# Mutating a nanobody against a ParE-like toxin

The target was a ParE-like toxin domain-containing protein from Vibrionaceae.

Target sequence: MGKHLSIKIGNLPRTFKKSLSGMPPEIAKKARNITQQIASGTPTGEFEAKRLTINRKVLSFKIGSRYRMLMAETPNGIEPWMCCSHEDYNKIYMRISTS

Starting nanobody: QVQLVETGGGLVQPGGSLRLSCTASGFTFFLYAMNWVRQAPGKGLEWLSGIESLTGDTYYADSVKGRFTISRDNAKNTLYLQMNSLQPDDTAVYFCAKDAHVATDNPGDLSGFAYWGQGTQVTVSS

In silico complex, binder last:
Amino acid sequence: MGKHLSIKIGNLPRTFKKSLSGMPPEIAKKARNITQQIASGTPTGEFEAKRLTINRKVLSFKIGSRYRMLMAETPNGIEPWMCCSHEDYNKIYMRISTS
Amino acid sequence: QVQLVETGGGLVQPGGSLRLSCTASGFTFFLYAMNWVRQAPGKGLEWLSGIESLTGDTYYADSVKGRFTISRDNAKNTLYLQMNSLQPDDTAVYFCAKDAHVATDNPGDLSGFAYWGQGTQVTVSS
Repeated sequence: MGKHLSIKIGNLPRTFKKSLSGMPPEIAKKARNITQQIASGTPTGEFEAKRLTINRKVLSFKIGSRYRMLMAETPNGIEPWMCCSHEDYNKIYMRISTS
Repeated sequence: QVQLVETGGGLVQPGGSLRLSCTASGFTFFLYAMNWVRQAPGKGLEWLSGIESLTGDTYYADSVKGRFTISRDNAKNTLYLQMNSLQPDDTAVYFCAKDAHVATDNPGDLSGFAYWGQGTQVTVSS
């Protein structure tokens, strides 16, 4: 999974930025760092990204023991979605479906 | 080939209700924010509402807030707009639009929409 991030770091989606503001500072910093490295060409596999079983176009990154960052694989590249707690992840998981 | 097809328009009396549908194909629907936009006769495009896929967050223009409700069914690749308390000023062609990105960058920014449907006419008249 080495696809280029389709959104430049300076223009991160509002939803992603909002999600980071709700995270502990150390978690937000790690999420931004991973995103920056992916945007610069680092393959997602270096961060042990895992595709969700319920939809393989969603990439999940563990950040610490209780948080995740989600990105979406699109035809134009990988786009960041949000950073969330494990509890919020379960709610989001139920909204994601296979077409 | 990306395709968006709006249905559900028609003639309705003032105070009435309509539910618009937009059926999507040719792309992975659940990845993208979706929007409703309208164009009244002789006027420009007006963004009405948007909905994110992942969070389900919704956004509304002030002109329709409280009267219109956006929703989506990702299993059916369908976007909806429930329109209540319709008035003559709501007369327009209504379009659904696919965001170019998987999350909304600026709600209400029409320049961010990659594909548009052909529209469905809503006419509010006695």

The site combined target strand residues (V58, A72 and E79 to M82), helical residues (including R14, T15, K18, I92, R95 and I96) and loop residues such as P13 and K57. The starting nanobody contacted it through all three CDR loops. Numbering is sequential along each chain and follows no antibody scheme.

All structures and binding outcomes here are in silico predictions, not measurements. Each step made one mutation in the baseline, the best design so far, and was judged against it.

## Step 1: F30->Y

F30->Y in CDR1 reduced predicted binding and was discarded. The phenylalanine had rested against target N55, V58, W81 and I96. The variant could not be placed reliably, perhaps because this largely nonpolar patch offered little to an added hydroxyl.

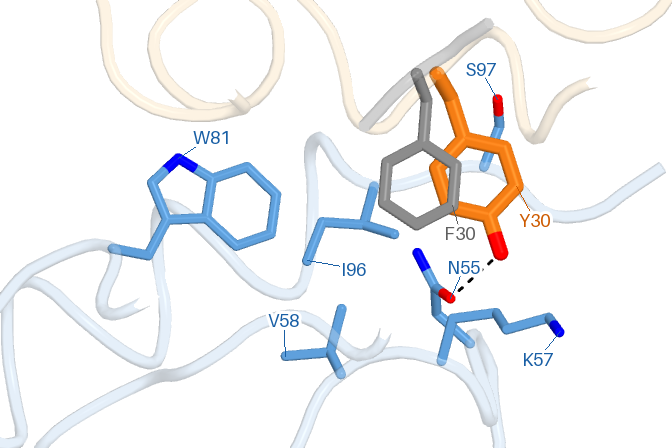
F30->Y near target V58, W81 and I96, with the old side chain gray, the new one orange and target residues blue. Only one of the repeated predictions is pictured each time, with dashes for its possible hydrogen bonds; only those that persist from model to model count as bonds in the text.

## Step 2: L31->F

L31->F in CDR1 improved predicted binding and entered the baseline. Leucine had touched target K57 and W81; phenylalanine kept both and reached V58 and A72, suggesting that the larger ring filled the space better. Elsewhere, binder S53 gained a hydrogen bond to target W81 and binder H101 met target E79, while binder F30 lost target N55 and V58.

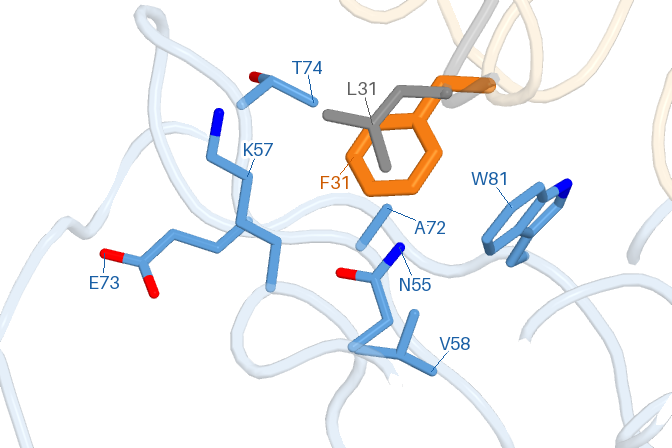
L31->F among target K57, V58, A72 and W81.

## Step 3: S53->L

S53->L in CDR2 was strongly disfavored by the calculation, so serine stayed. Its hydroxyl had hydrogen-bonded to target W81. Leucine lacks that group and needs more room, either of which could explain why no dependable complex emerged.

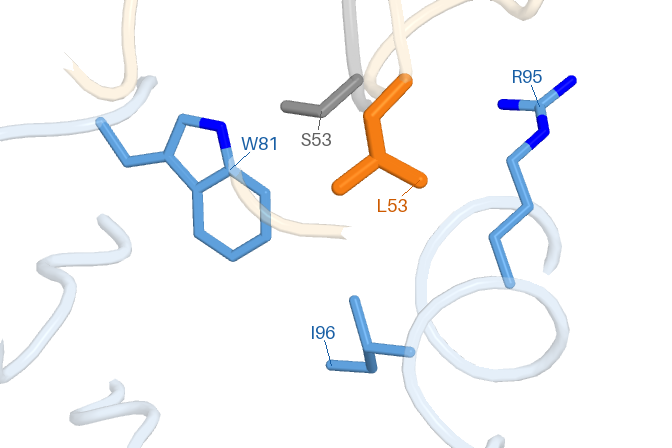
S53->L near target W81, R95 and I96.

## Step 4: L54->V

The CDR2 variant L54->V was predicted to bind worse and was dropped. Leucine had nestled among target W81, M82, I92 and I96, with a backbone hydrogen bond to R95. The variant's placement was uncertain; the shorter valine may have fallen short of this hydrophobic cluster.

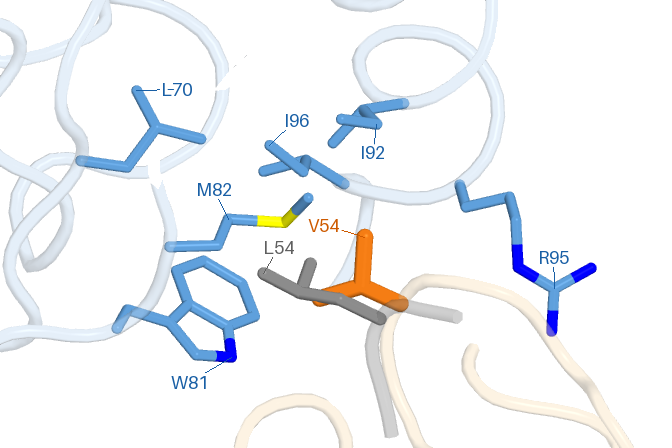
L54->V beside target W81, M82, I92 and I96.

## Step 5: T104->D

T104->D in CDR3 had a negative predicted effect and was not kept. Threonine had made backbone hydrogen bonds with target R14 and T15. Aspartate could in principle do the same, but it prefers different backbone shapes and may have unsettled the loop. Its own contacts could not be assigned.

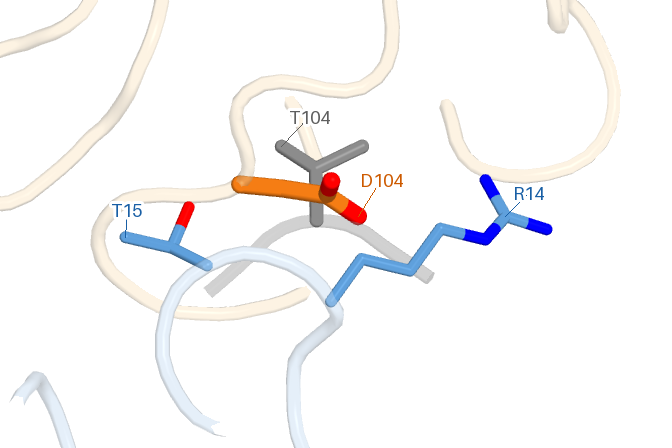
T104->D next to target R14 and T15.

## Step 6: A103->F

A103->F in CDR3 sharply reduced predicted binding and was rejected. Alanine's methyl group had sat against target P13. No convincing arrangement was found with phenylalanine, which suggests too little room for a ring.

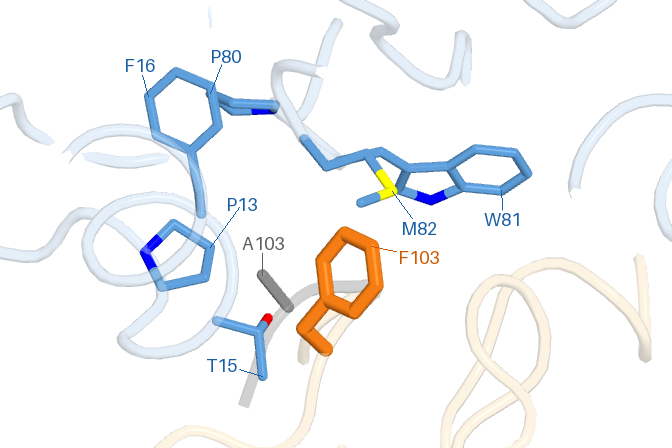
A103->F near target P13, T15, F16 and P80.

## Step 7: V102->L

V102->L in CDR3 was expected to reduce affinity, so valine remained. It had contacted target A72, E79 and W81, with a backbone hydrogen bond to E79. Leucine left the binding geometry unresolved. Although also hydrophobic, it is longer and branches farther out, and may have fitted these strands less well.

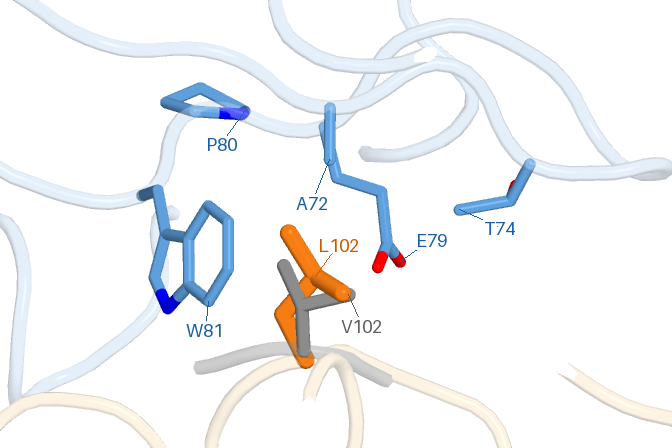
V102->L beside target A72, E79 and W81.

## Step 8: F30->Y

F30->Y, now tried alongside binder F31, was predicted to bind far worse and was discarded. In this baseline, the phenylalanine at position 30 touched target W81, I96 and S99. Tyrosine again yielded no trustworthy structure, consistent with a cost for burying its hydroxyl.

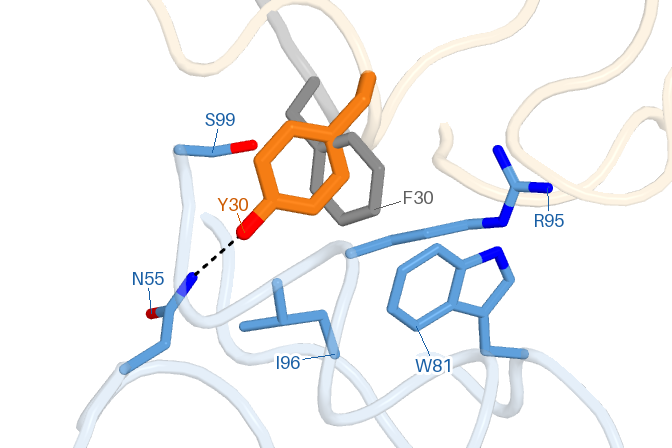
F30->Y near target W81, I96 and S99.

## Step 9: Y32->P

Y32->P in CDR1 had a strongly negative predicted effect and was dropped. Tyrosine had only grazed target T74, so lost contact hardly explains the result or the variant's uncertain placement. Proline restricts the backbone and may have distorted the loop carrying binder F30 and F31.

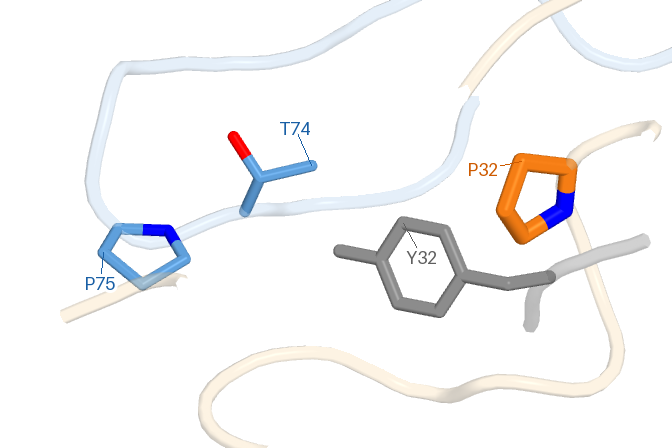
Y32->P by target T74 and P75.

## Step 10: T55->D

T55->D in CDR2 was favored by the calculation and carried forward. Threonine had touched target M82 and made a backbone hydrogen bond to R95. Aspartate instead lay against R95 and formed a salt bridge with it, a plausible source of the gain.

Binder E52 also gained a salt bridge to target R14, and binder A103 met target T15. In exchange, binder T104 lost its hydrogen bonds to target T15, and binder P107 left target R14.

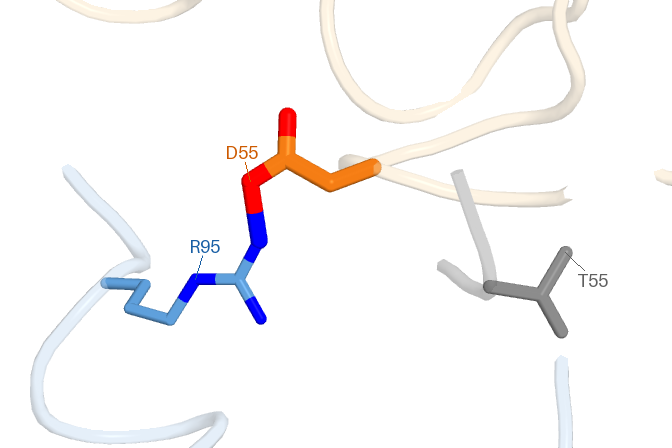
T55->D beside target R95, with the old binder laid onto the new pose.

## Step 11: T104->D

T104->D, repeated on the new baseline, greatly reduced predicted binding and was rejected. Threonine now only brushed target R14, yet the variant could not be positioned with confidence. Direct contacts do not explain this; an effect on CDR3 shape would fit both attempts.

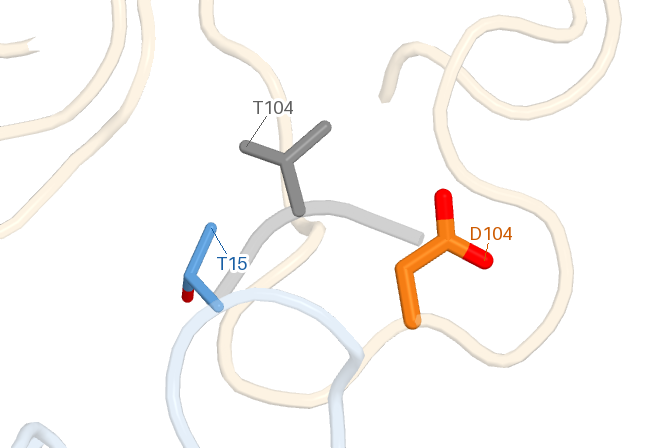
T104->D near target T15, with the variant laid onto the earlier design's pose.

## Step 12: V102->A

V102->A was disfavored by the calculation and set aside. Valine had packed against target E79 and W81 and made a backbone hydrogen bond to E79, whereas alanine merely skimmed P13 and R14 in a shifted pose. Binder L54 gained contact with target R95, and binder A103 lost target T15. With leucine also disfavored, this position appeared to need valine's size and shape.

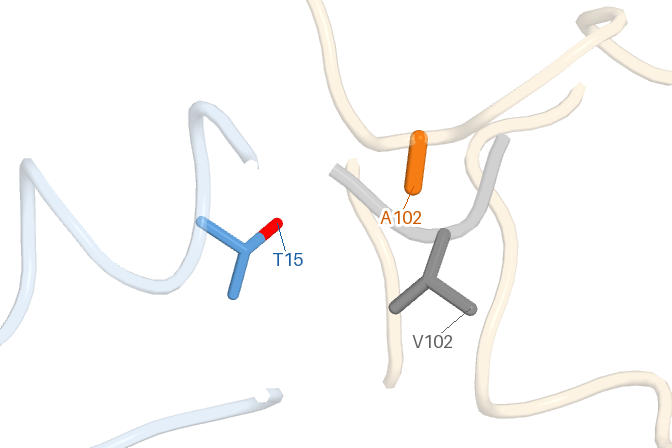
V102->A near target T15, with the old binder laid onto the new pose.

## Step 13: T28->N

T28->N in CDR1 left predicted binding essentially unchanged, and the baseline kept threonine. Both residues made only glancing contact with target N55 and K57, with asparagine also brushing T98. Binder P107 regained target R14. Swapping small polar groups at this edge seemed to matter little.

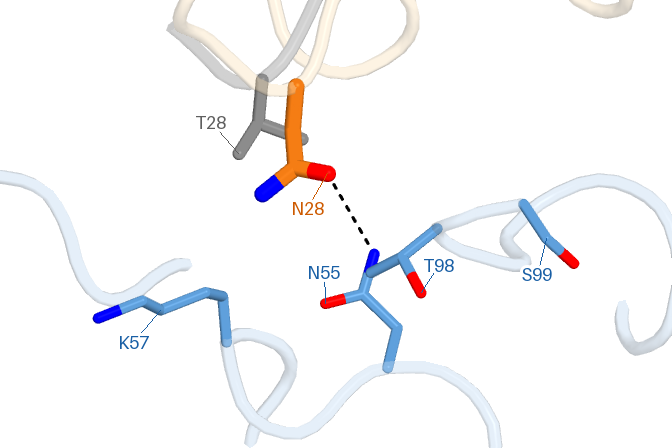
T28->N near target N55, K57 and T98.

## Step 14: N106->W

The CDR3 variant N106->W was predicted to bind worse and was not retained. Neither residue touched the target consistently, so the contacts offer no explanation. The bulky indole may have altered the loop's conformation.

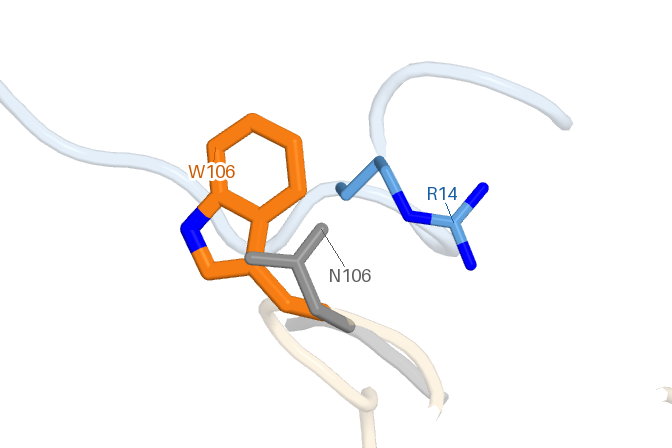
N106->W near target R14.

## Step 15: F31->Y

F31->Y was expected to reduce affinity greatly, so phenylalanine stayed. Its ring had fitted among target K57, V58, A72 and W81, while tyrosine gave no reliable complex. As phenylalanine had also beaten leucine, the pocket seemed to suit a ring without a polar tip.

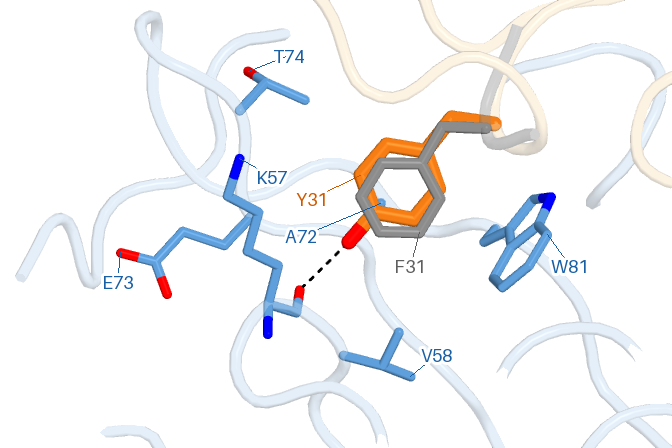
F31->Y among target K57, V58, A72 and W81.

## Step 16: F30->R

F30->R was heavily disfavored by the calculation and discarded. Phenylalanine had leaned on target W81 and I96; the arginine variant found no well-defined position. As with tyrosine, a polar group probably suited this hydrophobic surface poorly, and nearby target R95 may have repelled the added charge.

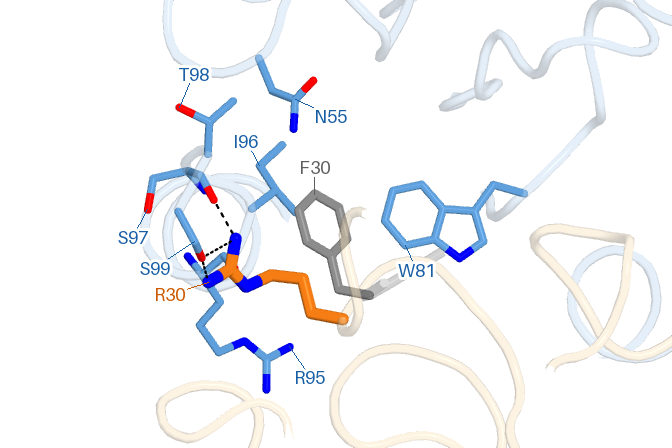
F30->R near target W81, R95 and I96.

## Step 17: D105->N

D105->N in CDR3 had a positive predicted effect and joined the baseline. Aspartate had made only faint contact with target P13 and R14, whereas asparagine formed a backbone hydrogen bond to R14. Binder A103 lost its contact with target T15. The aspartate had formed no salt bridge despite the nearby arginine, and a neutral amide may have let the loop settle better.

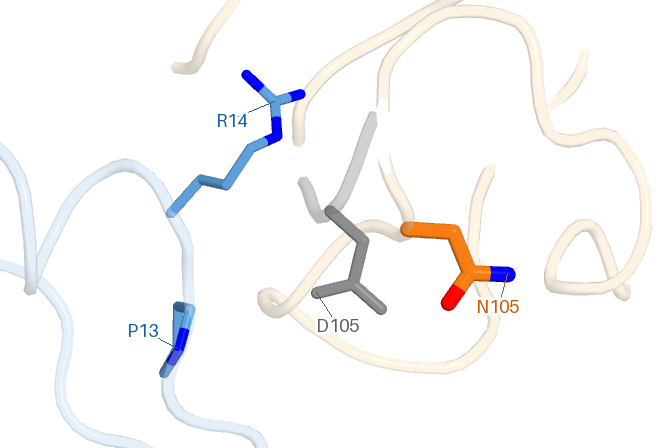
D105->N beside target P13 and R14.

## Step 18: A103->V

A103->V reduced predicted binding and was dropped. Valine touched target N11 in place of P13, and binder N105 lost its hydrogen bond to target R14. Together with the phenylalanine result, this suggested that even modest extra bulk displaced the loop.

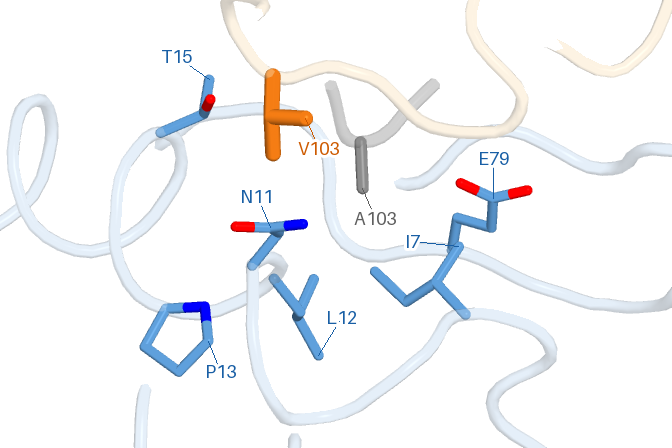
A103->V near target N11, P13 and T15.

## Step 19: A33->G

A33->G in CDR1 was expected to enhance affinity and was kept. Neither residue had a lasting target contact, but binder E52 gained packing against target T15, and binder A103 against target T15 and F16. The benefit was presumably indirect, with the loss of a methyl group letting neighboring loops adjust.

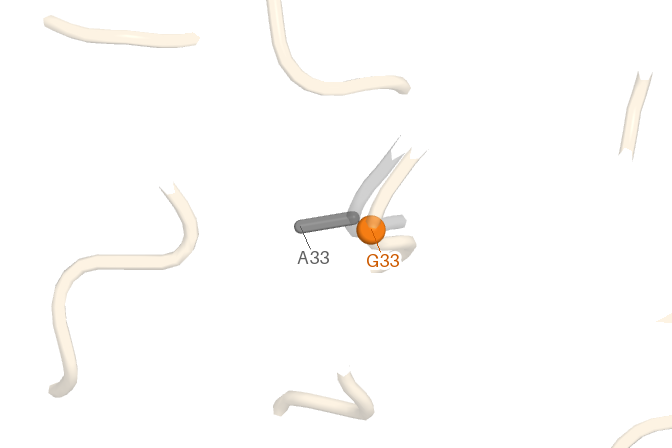
A33->G, with no target residue close enough to be drawn.

## The resulting nanobody

The best design carried L31->F, A33->G, T55->D and D105->N, and was predicted to bind far better than the start, with a confidently modelled interface.

Final sequence: QVQLVETGGGLVQPGGSLRLSCTASGFTFFFYGMNWVRQAPGKGLEWLSGIESLDGDTYYADSVKGRFTISRDNAKNTLYLQMNSLQPDDTAVYFCAKDAHVATNNPGDLSGFAYWGQGTQVTVSS

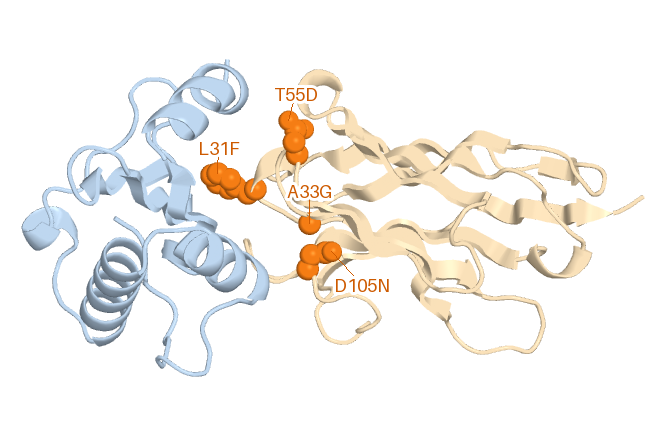
The whole final complex, with the target pale blue, the binder pale orange and side chains that differ from the start as orange spheres.

## What this target wants from a binder

The predictions favored a closely fitted hydrophobic core around target W81. On the binder, that meant phenylalanines at 30 and 31, leucine at 54 reaching target I92 and I96, valine at 102, and a small hydrogen-bonding serine at 53.

Around the core, they favored acidic residues that formed salt bridges. In the final model, binder D55 paired with target R95, binder E52 with target R14 and K18, and binder D57 with target K18, though only position 55 was tested. Binder Y59 and N106 hydrogen-bonded to target R14, and binder H101 to target E79. At binder position 105, neutral asparagine was preferred to an unpaired aspartate. Small residues suited binder position 103, where alanine lay close against target P13 to F16, and position 33, where glycine seemed to help indirectly.

The binder changes to avoid, by these predictions, were polar tips at 30 and 31, extra bulk at 53, 103 or 106, a shorter side chain at 54, resizing 102, proline at 32 and aspartate at 104.